# A minibinder against a dehydratase

The target is a dehydratase from the Terrabacteria group, possibly a single domain of it: MTIKVSTAAELPQLVGSTATGEWLDIDQERITAFAEATGDEQWIHLDAERAANGPFGATIAHGYLTLSLIPRLASGLVSVENATMVVNYGLDRVRFLQPVRVNSRVRASIEIVSAEASRQGWRVGNRTTIEIEGSEQPALVADTIALYVAP

The starting minibinder has 73 residues: GEEVPYDKEEYPFDSSITPYRLNKDGKYIFKSVEDGIIFVYIPDEDGELFPVMAFDEEEDFDNFLRDLYKLNQ

In silico complex, binder last:
């Protein structure tokens, strides 16, 4: 379910509203590509045999890989029709809460927690949760900030 | 910290490190607490502790540990 408004000025009335995205499989190819791109090539992410014998039973995604998927996973969950630009303005607090094992599915859920006017438009704070299919506890919780710019 | 049953002869660590035995086969994680931050480690092949998670809330660590126990049972 998505949150859709004509203008960002409508978002303050929707504080407390939630939206949830689609599941995405996290395969080893993606984990390996992220390790190579960042240089974070620790064995817990890459060595399938060693990881299988460890406490997680499989390789795990980098916490930062899961975080960096937020734009894809949360895409379109809040839609502002008159916005000319949406900027990933930043993050406040992020906490990594559970490892994501290879071949898990994850999705984003958001709650709008603030919407404040600014000179450039509207600064919208979301509590973003990355869920793991089959787990009661999320992979992470992040306070994400989008800036919606309008004509 | 709180003591968790473990085989001290297998993992003789000082009192600043708390072991958590995950199953009868001897899989472990280890915890230290420094300035209110809970650090979680796993042993590498040489028995050295490799950091993997950190929490600033005990409830989050407790949830992590509970799920890890389930995974290793």
């Amino acid at each position: 379910m998505t949150i859709k408004v004509s203008t960002a000025a409508e978002l303050p009335q929707l504080v407390g509203s939630t939206a949830t995205g689609e599941w995405l499989d996290i395969d080893q190819e993606r984990i390996t590509a992220f390790a190579e791109a960042t240089g974070d090539e620790q064995w817990i992410h890459l060595d399938a045999e060693r990881a299988a014998n460890g406490p997680f039973g499989a390789t795990i995604a980098h916490g930062y890989l899961t975080l960096s998927l937020i734009p894809r996973l949360a895409s379109g969950l809040v839609s502002v029709e008159n916005a000319t630009m949406v900027v990933n303005y930043g993050l406040d607090r992020v906490r990594f809460l559970q490892p994501v094992r290879v071949n898990s599915r994850v999705r984003a859920s958001i709650e709008i927690v603030s919407a404040e006017a600014s000179r450039q438009g509207w600064r919208v704070g979301n509590r973003t949760t990355i869920e793991i299919e089959g787990s009661e506890q999320p992979a992470l919780v992040a306070d994400t900030i989008a800036l919606y710019v309008a004509p | 910290g709180e003591e968790v049953p473990y085989d001290k002869e297998e993992y003789p660590f000082d009192s600043s490190i708390t072991p958590y035995r995950l199953n009868k086969d001897g899989k472990y994680i280890f915890k230290s607490v420094e300035d209110g931050i809970i650090f979680v480690y796993i042993p590498d092949e040489d028995g050295e502790l490799f950091p993997v998670m950190a929490f600033d809330e005990e409830e989050d660590f407790d949830n992590f540990l509970r799920d890890l126990y389930k995974l290793n049972q």

The site consists largely of loops. On one side, target Gln42, Trp43, Ile44 and Arg50 meet the binder's strands. Target Pro55 and Phe56 offer nonpolar rings, and another loop presents Leu97, Gln98, Pro99 and Arg101, chiefly to the binder's helix. Target Arg93 and Arg95 supply positive charge from a strand, and Gln137 offers hydrogen bonds.

All structures and binding effects here are computed, with none measured by experiment. Every swap is in the binder, and each variant is compared with the template, the best design up to that point.

## The helix and the strands near target Trp43

The first variant combines Glu45→Ile, Asp67→Phe and Leu68→Phe. Strand residue Glu45 forms a salt bridge with target Arg50. In the helix, Asp67 grazes target Gln98, Ser135 and Gln137, while Leu68 rests on target Phe56. With these swaps, the modelled complex seems more loosely bound. Phe67 meets target Glu136 and Gln137, and Phe68 extends to target Gln98, Pro99 and Arg101. These gains may not repay the loss of the salt bridge and of binder Asn63's hydrogen bond to target Gln137.

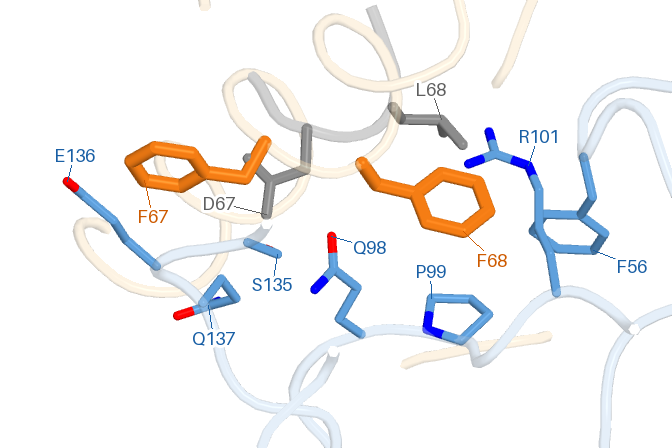
Leu68→Phe and Asp67→Phe, with the old binder overlaid on the new pose: old side chains gray, new ones orange, and target residues, including Phe56 and Gln137, blue. In every panel, a dashed line is a polar contact in that particular model; a bond that most other predictions lack is treated as absent in the text.

Asp67→Phe and Leu68→Phe next accompany Pro5→Glu, in a loop without steady target contact. Introducing them lowers predicted affinity. The rings find the same partners, while binder Lys27 leaves target Gly54 and binder Ile42 leaves target Trp43. Glu45 is retained here, so its removal cannot explain both setbacks.

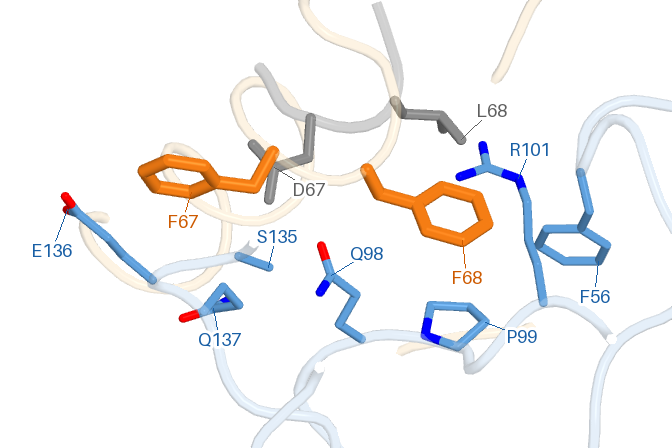
Leu68→Phe and Asp67→Phe near target Phe56, Pro99 and Gln137, with the old binder overlaid on the new pose.

Lys27→His, Ile42→Asp and Phe55→Val alter a loop lysine bonded to the target's Gly54 backbone, a strand isoleucine against target Trp43 and Pro55, and a strand ring on target Leu97. The variant is predicted to be far looser than the template. No reliable arrangement emerges. Burying a carboxylate among nonpolar rings is one plausible cost.

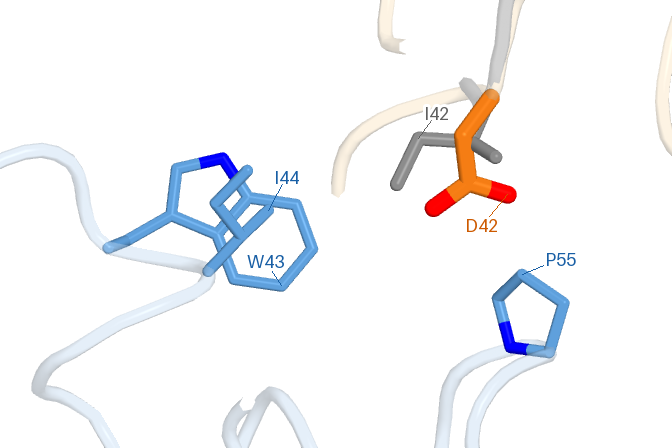
Ile42→Asp, overlaid on the earlier pose beside target Trp43, Ile44 and Pro55.

Pro5→Glu and Glu45→Ile now join Phe50→Leu, which replaces a strand ring touching target Gln42 and Ile44. Should these swaps be made, recognition is expected to improve. Ile45 and Leu50 both reach target Trp43, and binder Asp44 gains a hydrogen bond to it. A better fit around the indole may outweigh the lost salt bridge, though no swap is isolated. All three pass into the new template.

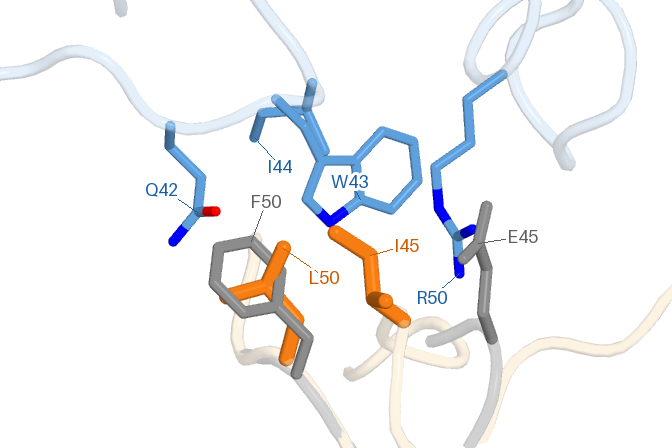
Phe50→Leu and Glu45→Ile beside target Gln42, Trp43, Ile44 and Arg50.

Lys27→Arg, Ile45→Leu and Leu50→Phe change the partner of target Gly54 and both aliphatic residues newly touching target Trp43. The computed complex seems much more loosely bound. Arg27 bonds to the target's Asn53 backbone instead, and neither Leu45 nor Phe50 reaches Trp43. Shape, beyond hydrophobicity alone, appears to matter here.

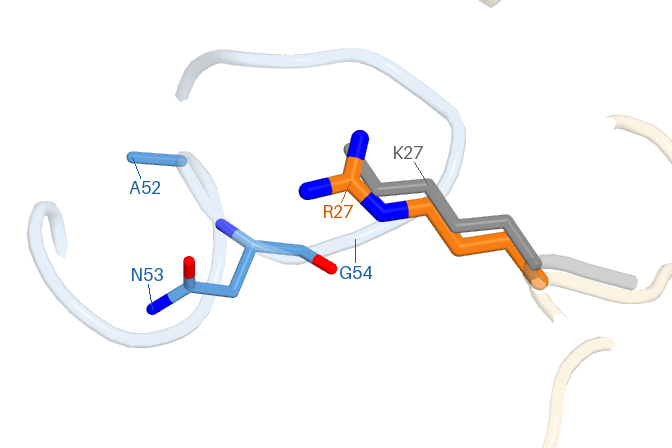
Lys27→Arg beside target Ala52, Asn53 and Gly54.

## Target Phe56 and the arginine pair

Ile42→Phe, Asp56→Met and Phe64→Thr span the interface. Ile42 touches target Trp43, Pro55 and Phe56; loop residue Asp56 pairs with target Arg93 and Arg95; helical Phe64 lies against target Phe56, Gln98 and Pro99. Introducing the swaps sharply reduces predicted affinity. The binder's placement becomes uncertain, perhaps because charge pairing and nonpolar packing are disturbed together.

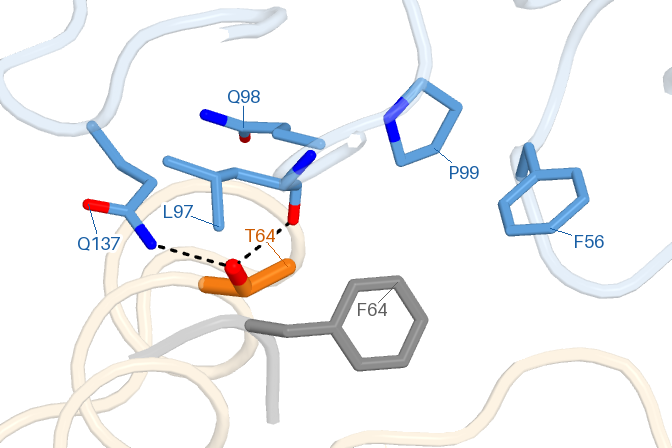
Phe64→Thr among target Phe56, Leu97, Gln98 and Pro99.

Asp44→Tyr, Phe64→Leu and Asn72→Ile replace the hydrogen-bond partner of target Trp43, that same helical ring, and a helical amide bonded to the target's Pro55 backbone. The prediction is a far looser binder, without a dependable pose. Isoleucine cannot donate a side-chain hydrogen bond, which may contribute.

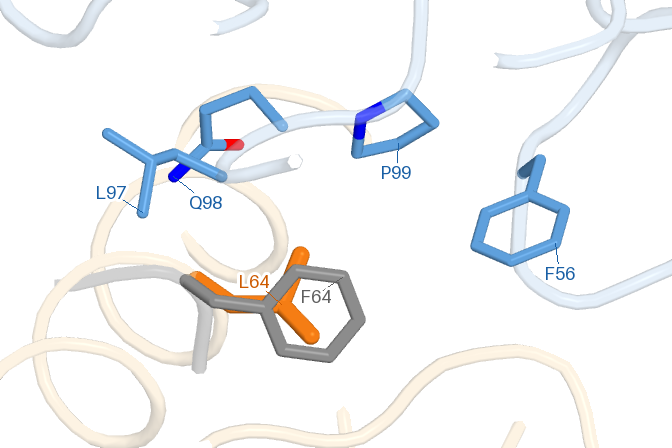
Phe64→Leu near target Phe56, Leu97, Gln98 and Pro99.

Ile42→Phe and Asp56→Val revisit the partners of the target's rings and arginines, alongside Asp60→Pro, where the helix touches target Leu97. With these made, recognition is expected to deteriorate greatly. The contacts cannot be assigned with confidence. Valine cannot form salt bridges and proline may distort the helix, so several causes are plausible.

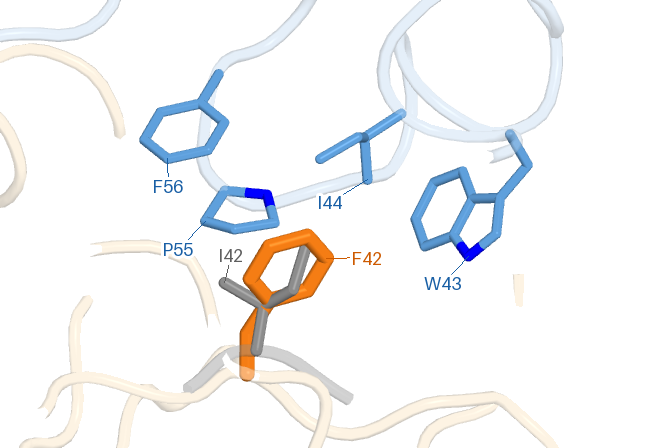
Ile42→Phe beside target Trp43, Ile44, Pro55 and Phe56.

Phe55→Thr, Asp56→Glu and Asn63→Ser alter contacts with target Leu97, the arginine pair and Gln137, respectively. The modelled complex seems far more loosely bound and has no well-defined geometry. Keeping the negative charge is evidently insufficient here: glutamate's extra length, or the smaller side chains at the other positions, could be responsible.

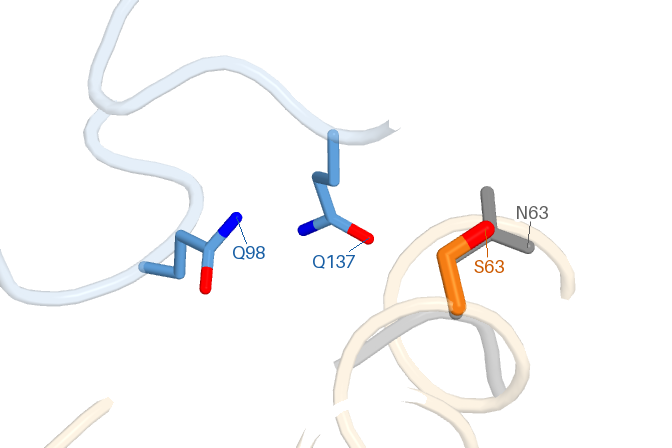
Asn63→Ser beside target Gln98 and Gln137.

Tyr28→Trp, at a strand position grazing target Pro55, comes with Ile42→Phe and Asn63→Phe, at the contacts with the target's rings and Gln137. Introducing them greatly decreases predicted affinity. Trp28 finds no steady partner, and Phe63 touches Gln137 without the hydrogen bond. Phe42 meets target Gly54 and Pro55 but misses Trp43 and Phe56, suggesting that a ring fits this space less well than isoleucine.

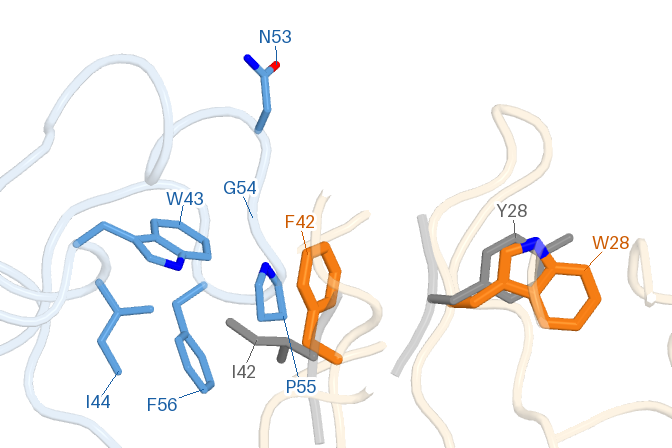
Ile42→Phe and Tyr28→Trp around target Trp43, Gly54, Pro55 and Phe56.

## Target Leu97 and the surrounding loops

Ile45→Glu, Phe55→Ile and Asp56→Ser change residues touching target Trp43 and Arg50, Leu97, and the arginine pair. The variant is predicted to be much looser than the template. Glu45 recovers its salt bridge but leaves Trp43, Ile55 has no steady partner, and Ser56 only brushes target Arg95. Renewed pairing with target Arg50 apparently cannot offset these losses.

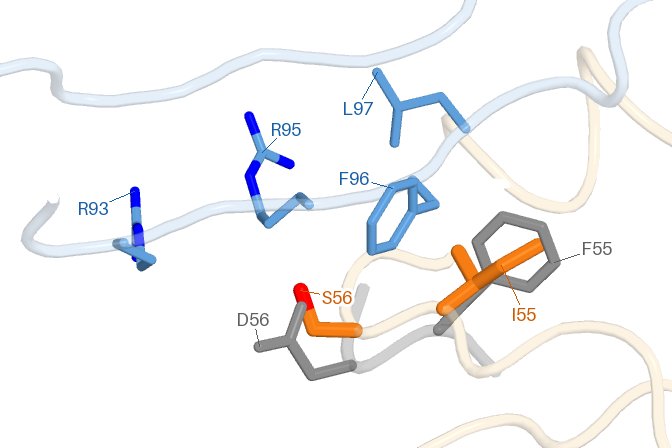
Asp56→Ser and Phe55→Ile opposite target Arg93, Arg95, Phe96 and Leu97.

Pro43→Val, Asp44→Tyr and Leu68→Tyr replace a strand proline skimming target Trp43, the aspartate bonded to that tryptophan, and a leucine on target Pro55 and Phe56. Should these be made, predicted recognition deteriorates severely. No trustworthy pose results. Both variants containing Tyr44 fare poorly, which may reflect loss of the aspartate's hydrogen bond, although neither isolates it.

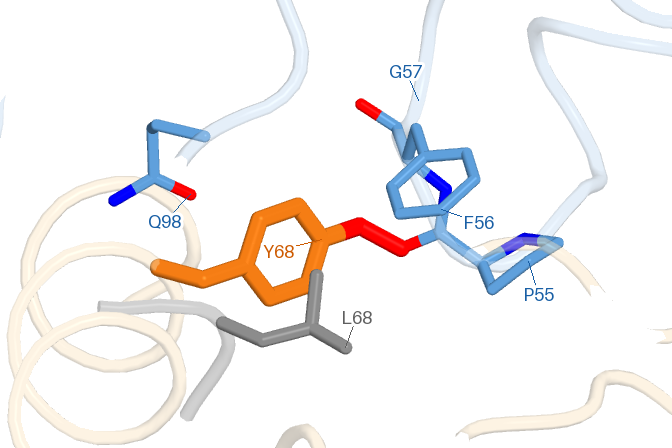
Leu68→Tyr beside target Pro55, Phe56, Gly57 and Gln98.

Asp44→Val, Ala54→Glu and Asp60→Glu affect that hydrogen bond, a faint strand contact with target Phe96, and the helix's contact with target Leu97. The computed complex seems far more loosely bound. Glu60 gains a salt bridge to target Arg95, but Glu54 hardly engages and binder Ile42 leaves target Phe56. Val44 touches target Trp43 without bonding, again suggesting a role for aspartate.

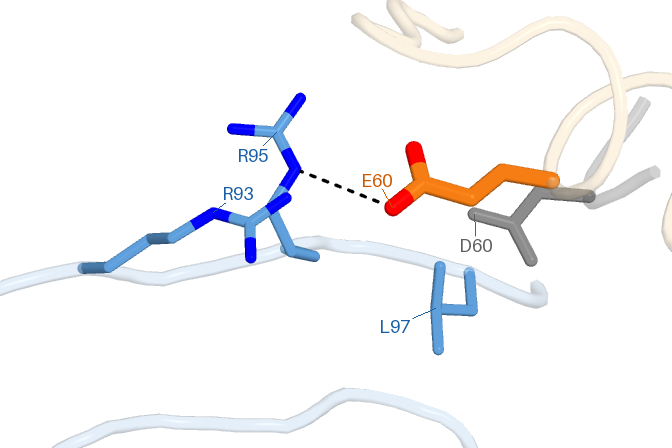
Asp60→Glu near target Arg93, Arg95 and Leu97.

Pro19→Ile, in a strand without steady target contact, accompanies Asp67→Phe and Leu68→Phe. Asp67 still only grazes the target, and Leu68 rests on target Pro55 and Phe56. Introducing these swaps increases predicted affinity, and all three enter the template. Phe67 lies against target Gln98 and Ser135, Phe68 covers target Phe56 and Pro99, and binder Asp60 gains a backbone hydrogen bond to target Gln137.

The rings sit differently than in the earlier variants that carried them. Their value may depend on the remodelled patch around target Trp43, on an indirect effect of Ile19, or on both; the contacts do not settle which.

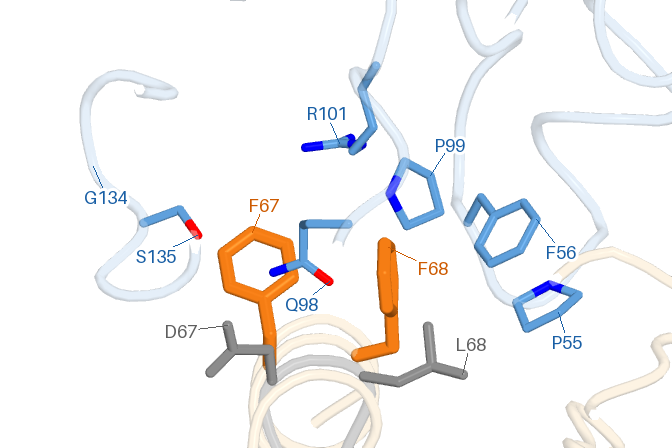
Leu68→Phe and Asp67→Phe among target Phe56, Gln98, Pro99 and Ser135.

Phe55→Asp, Asp56→Glu and Leu71→Tyr change the partners of target Leu97, the arginine pair and, from the helix, target Arg101. The prediction is far looser binding than the new template's, with no settled placement. A charge facing Leu97 is a likely liability, though the other swaps may share the blame.

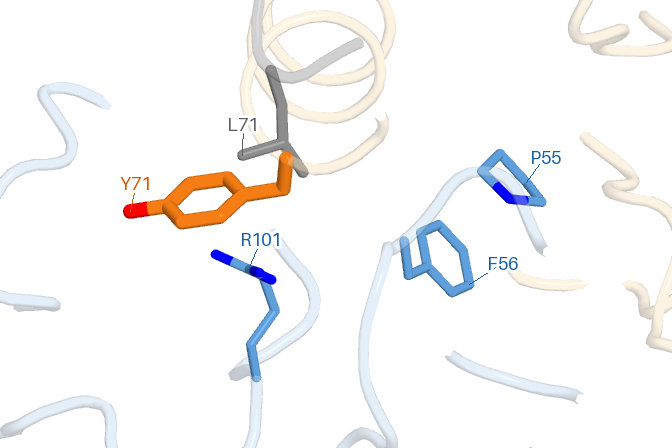
Leu71→Tyr, overlaid on the earlier pose near target Pro55, Phe56 and Arg101.

## The target backbone from Ala52 to Pro55

Lys27→Phe, Leu50→Ile and Phe67→Asn come next. Lys27 now bonds to the backbone of target Ala52 and Gly54, Leu50 touches target Gln42, Trp43 and Ile44, and Phe67 meets target Gln98 and Ser135. With these made, recognition is expected to deteriorate sharply. The pose is unresolved; phenylalanine's inability to replace lysine's hydrogen bonds is one possible reason.

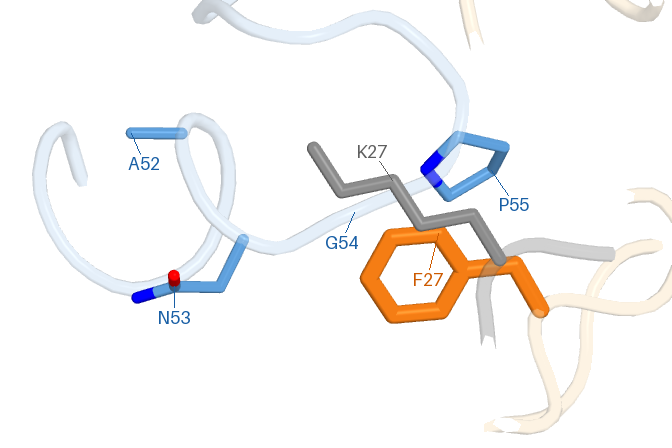
Lys27→Phe beside target Ala52, Asn53, Gly54 and Pro55.

Lys27→Arg, Phe68→Trp and Asn72→Asp alter that lysine, the ring on target Phe56 and Pro99, and the amide bonded to target Pro55. The modelled complex seems more loosely bound. Arg27 and Trp68 both bond to the Pro55 backbone, but Trp68 leaves Pro99 and Asp72 merely brushes target Arg101. The new bonds apparently fail to compensate for those displaced.

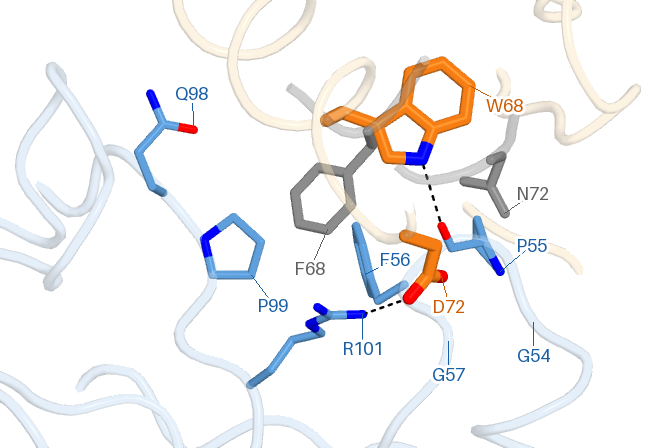
Phe68→Trp and Asn72→Asp around target Pro55, Phe56, Pro99 and Arg101.

Lys27→His, Ile29→Phe and Phe55→Trp replace the backbone-binding lysine and enlarge strand residues resting on target Pro55 and Leu97. Introducing them greatly decreases predicted affinity, leaving no credible pose. Histidine may lack lysine's reach, and the larger rings may crowd the interface.

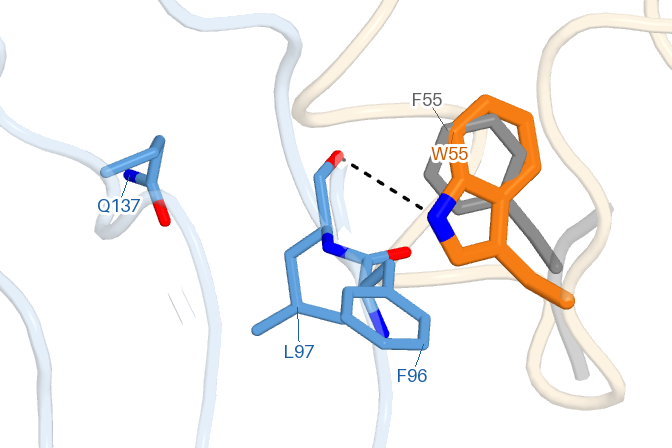
Phe55→Trp near target Phe96, Leu97 and Gln137.

## The whole interface

The best design carries Pro5→Glu, Pro19→Ile, Glu45→Ile, Phe50→Leu, Asp67→Phe and Leu68→Phe. It is predicted to bind far better than the start, with a confidently modelled interface.

Its sequence is: GEEVEYDKEEYPFDSSITIYRLNKDGKYIFKSVEDGIIFVYIPDIDGELLPVMAFDEEEDFDNFLRFFYKLNQ

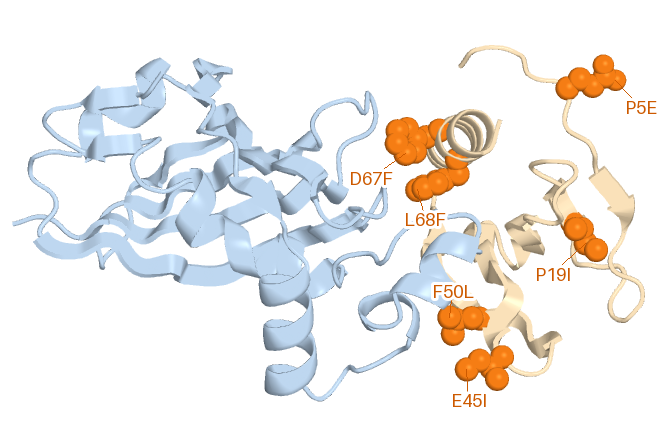
The final complex, with the target pale blue, the binder pale orange, and side chains differing from the start as orange spheres.

The predictions favor closely fitted nonpolar side chains: binder Ile42 and Leu50 around target Trp43, with Ile45 nearby on target Arg50; binder Phe55 on target Leu97; and binder Phe64 and Phe68 across target Phe56 and Pro99. The Phe67 and Phe68 pair is favored only in the setting that includes Ile19 and Leu50.

They also favor keeping specific polar partners: binder Asp56 for target Arg93 and Arg95, Asp44 for target Trp43, Asn63 for target Gln137, and the donors Lys27 and Asn72 for the target's backbone between Ala52 and Pro55.

Because the swaps come in groups, these preferences remain inferences. They argue against charge or extra bulk at binder positions 42 and 55, against replacing Lys27, Asp44 or Asp56, and against gaining a salt bridge at the expense of established packing and hydrogen bonds.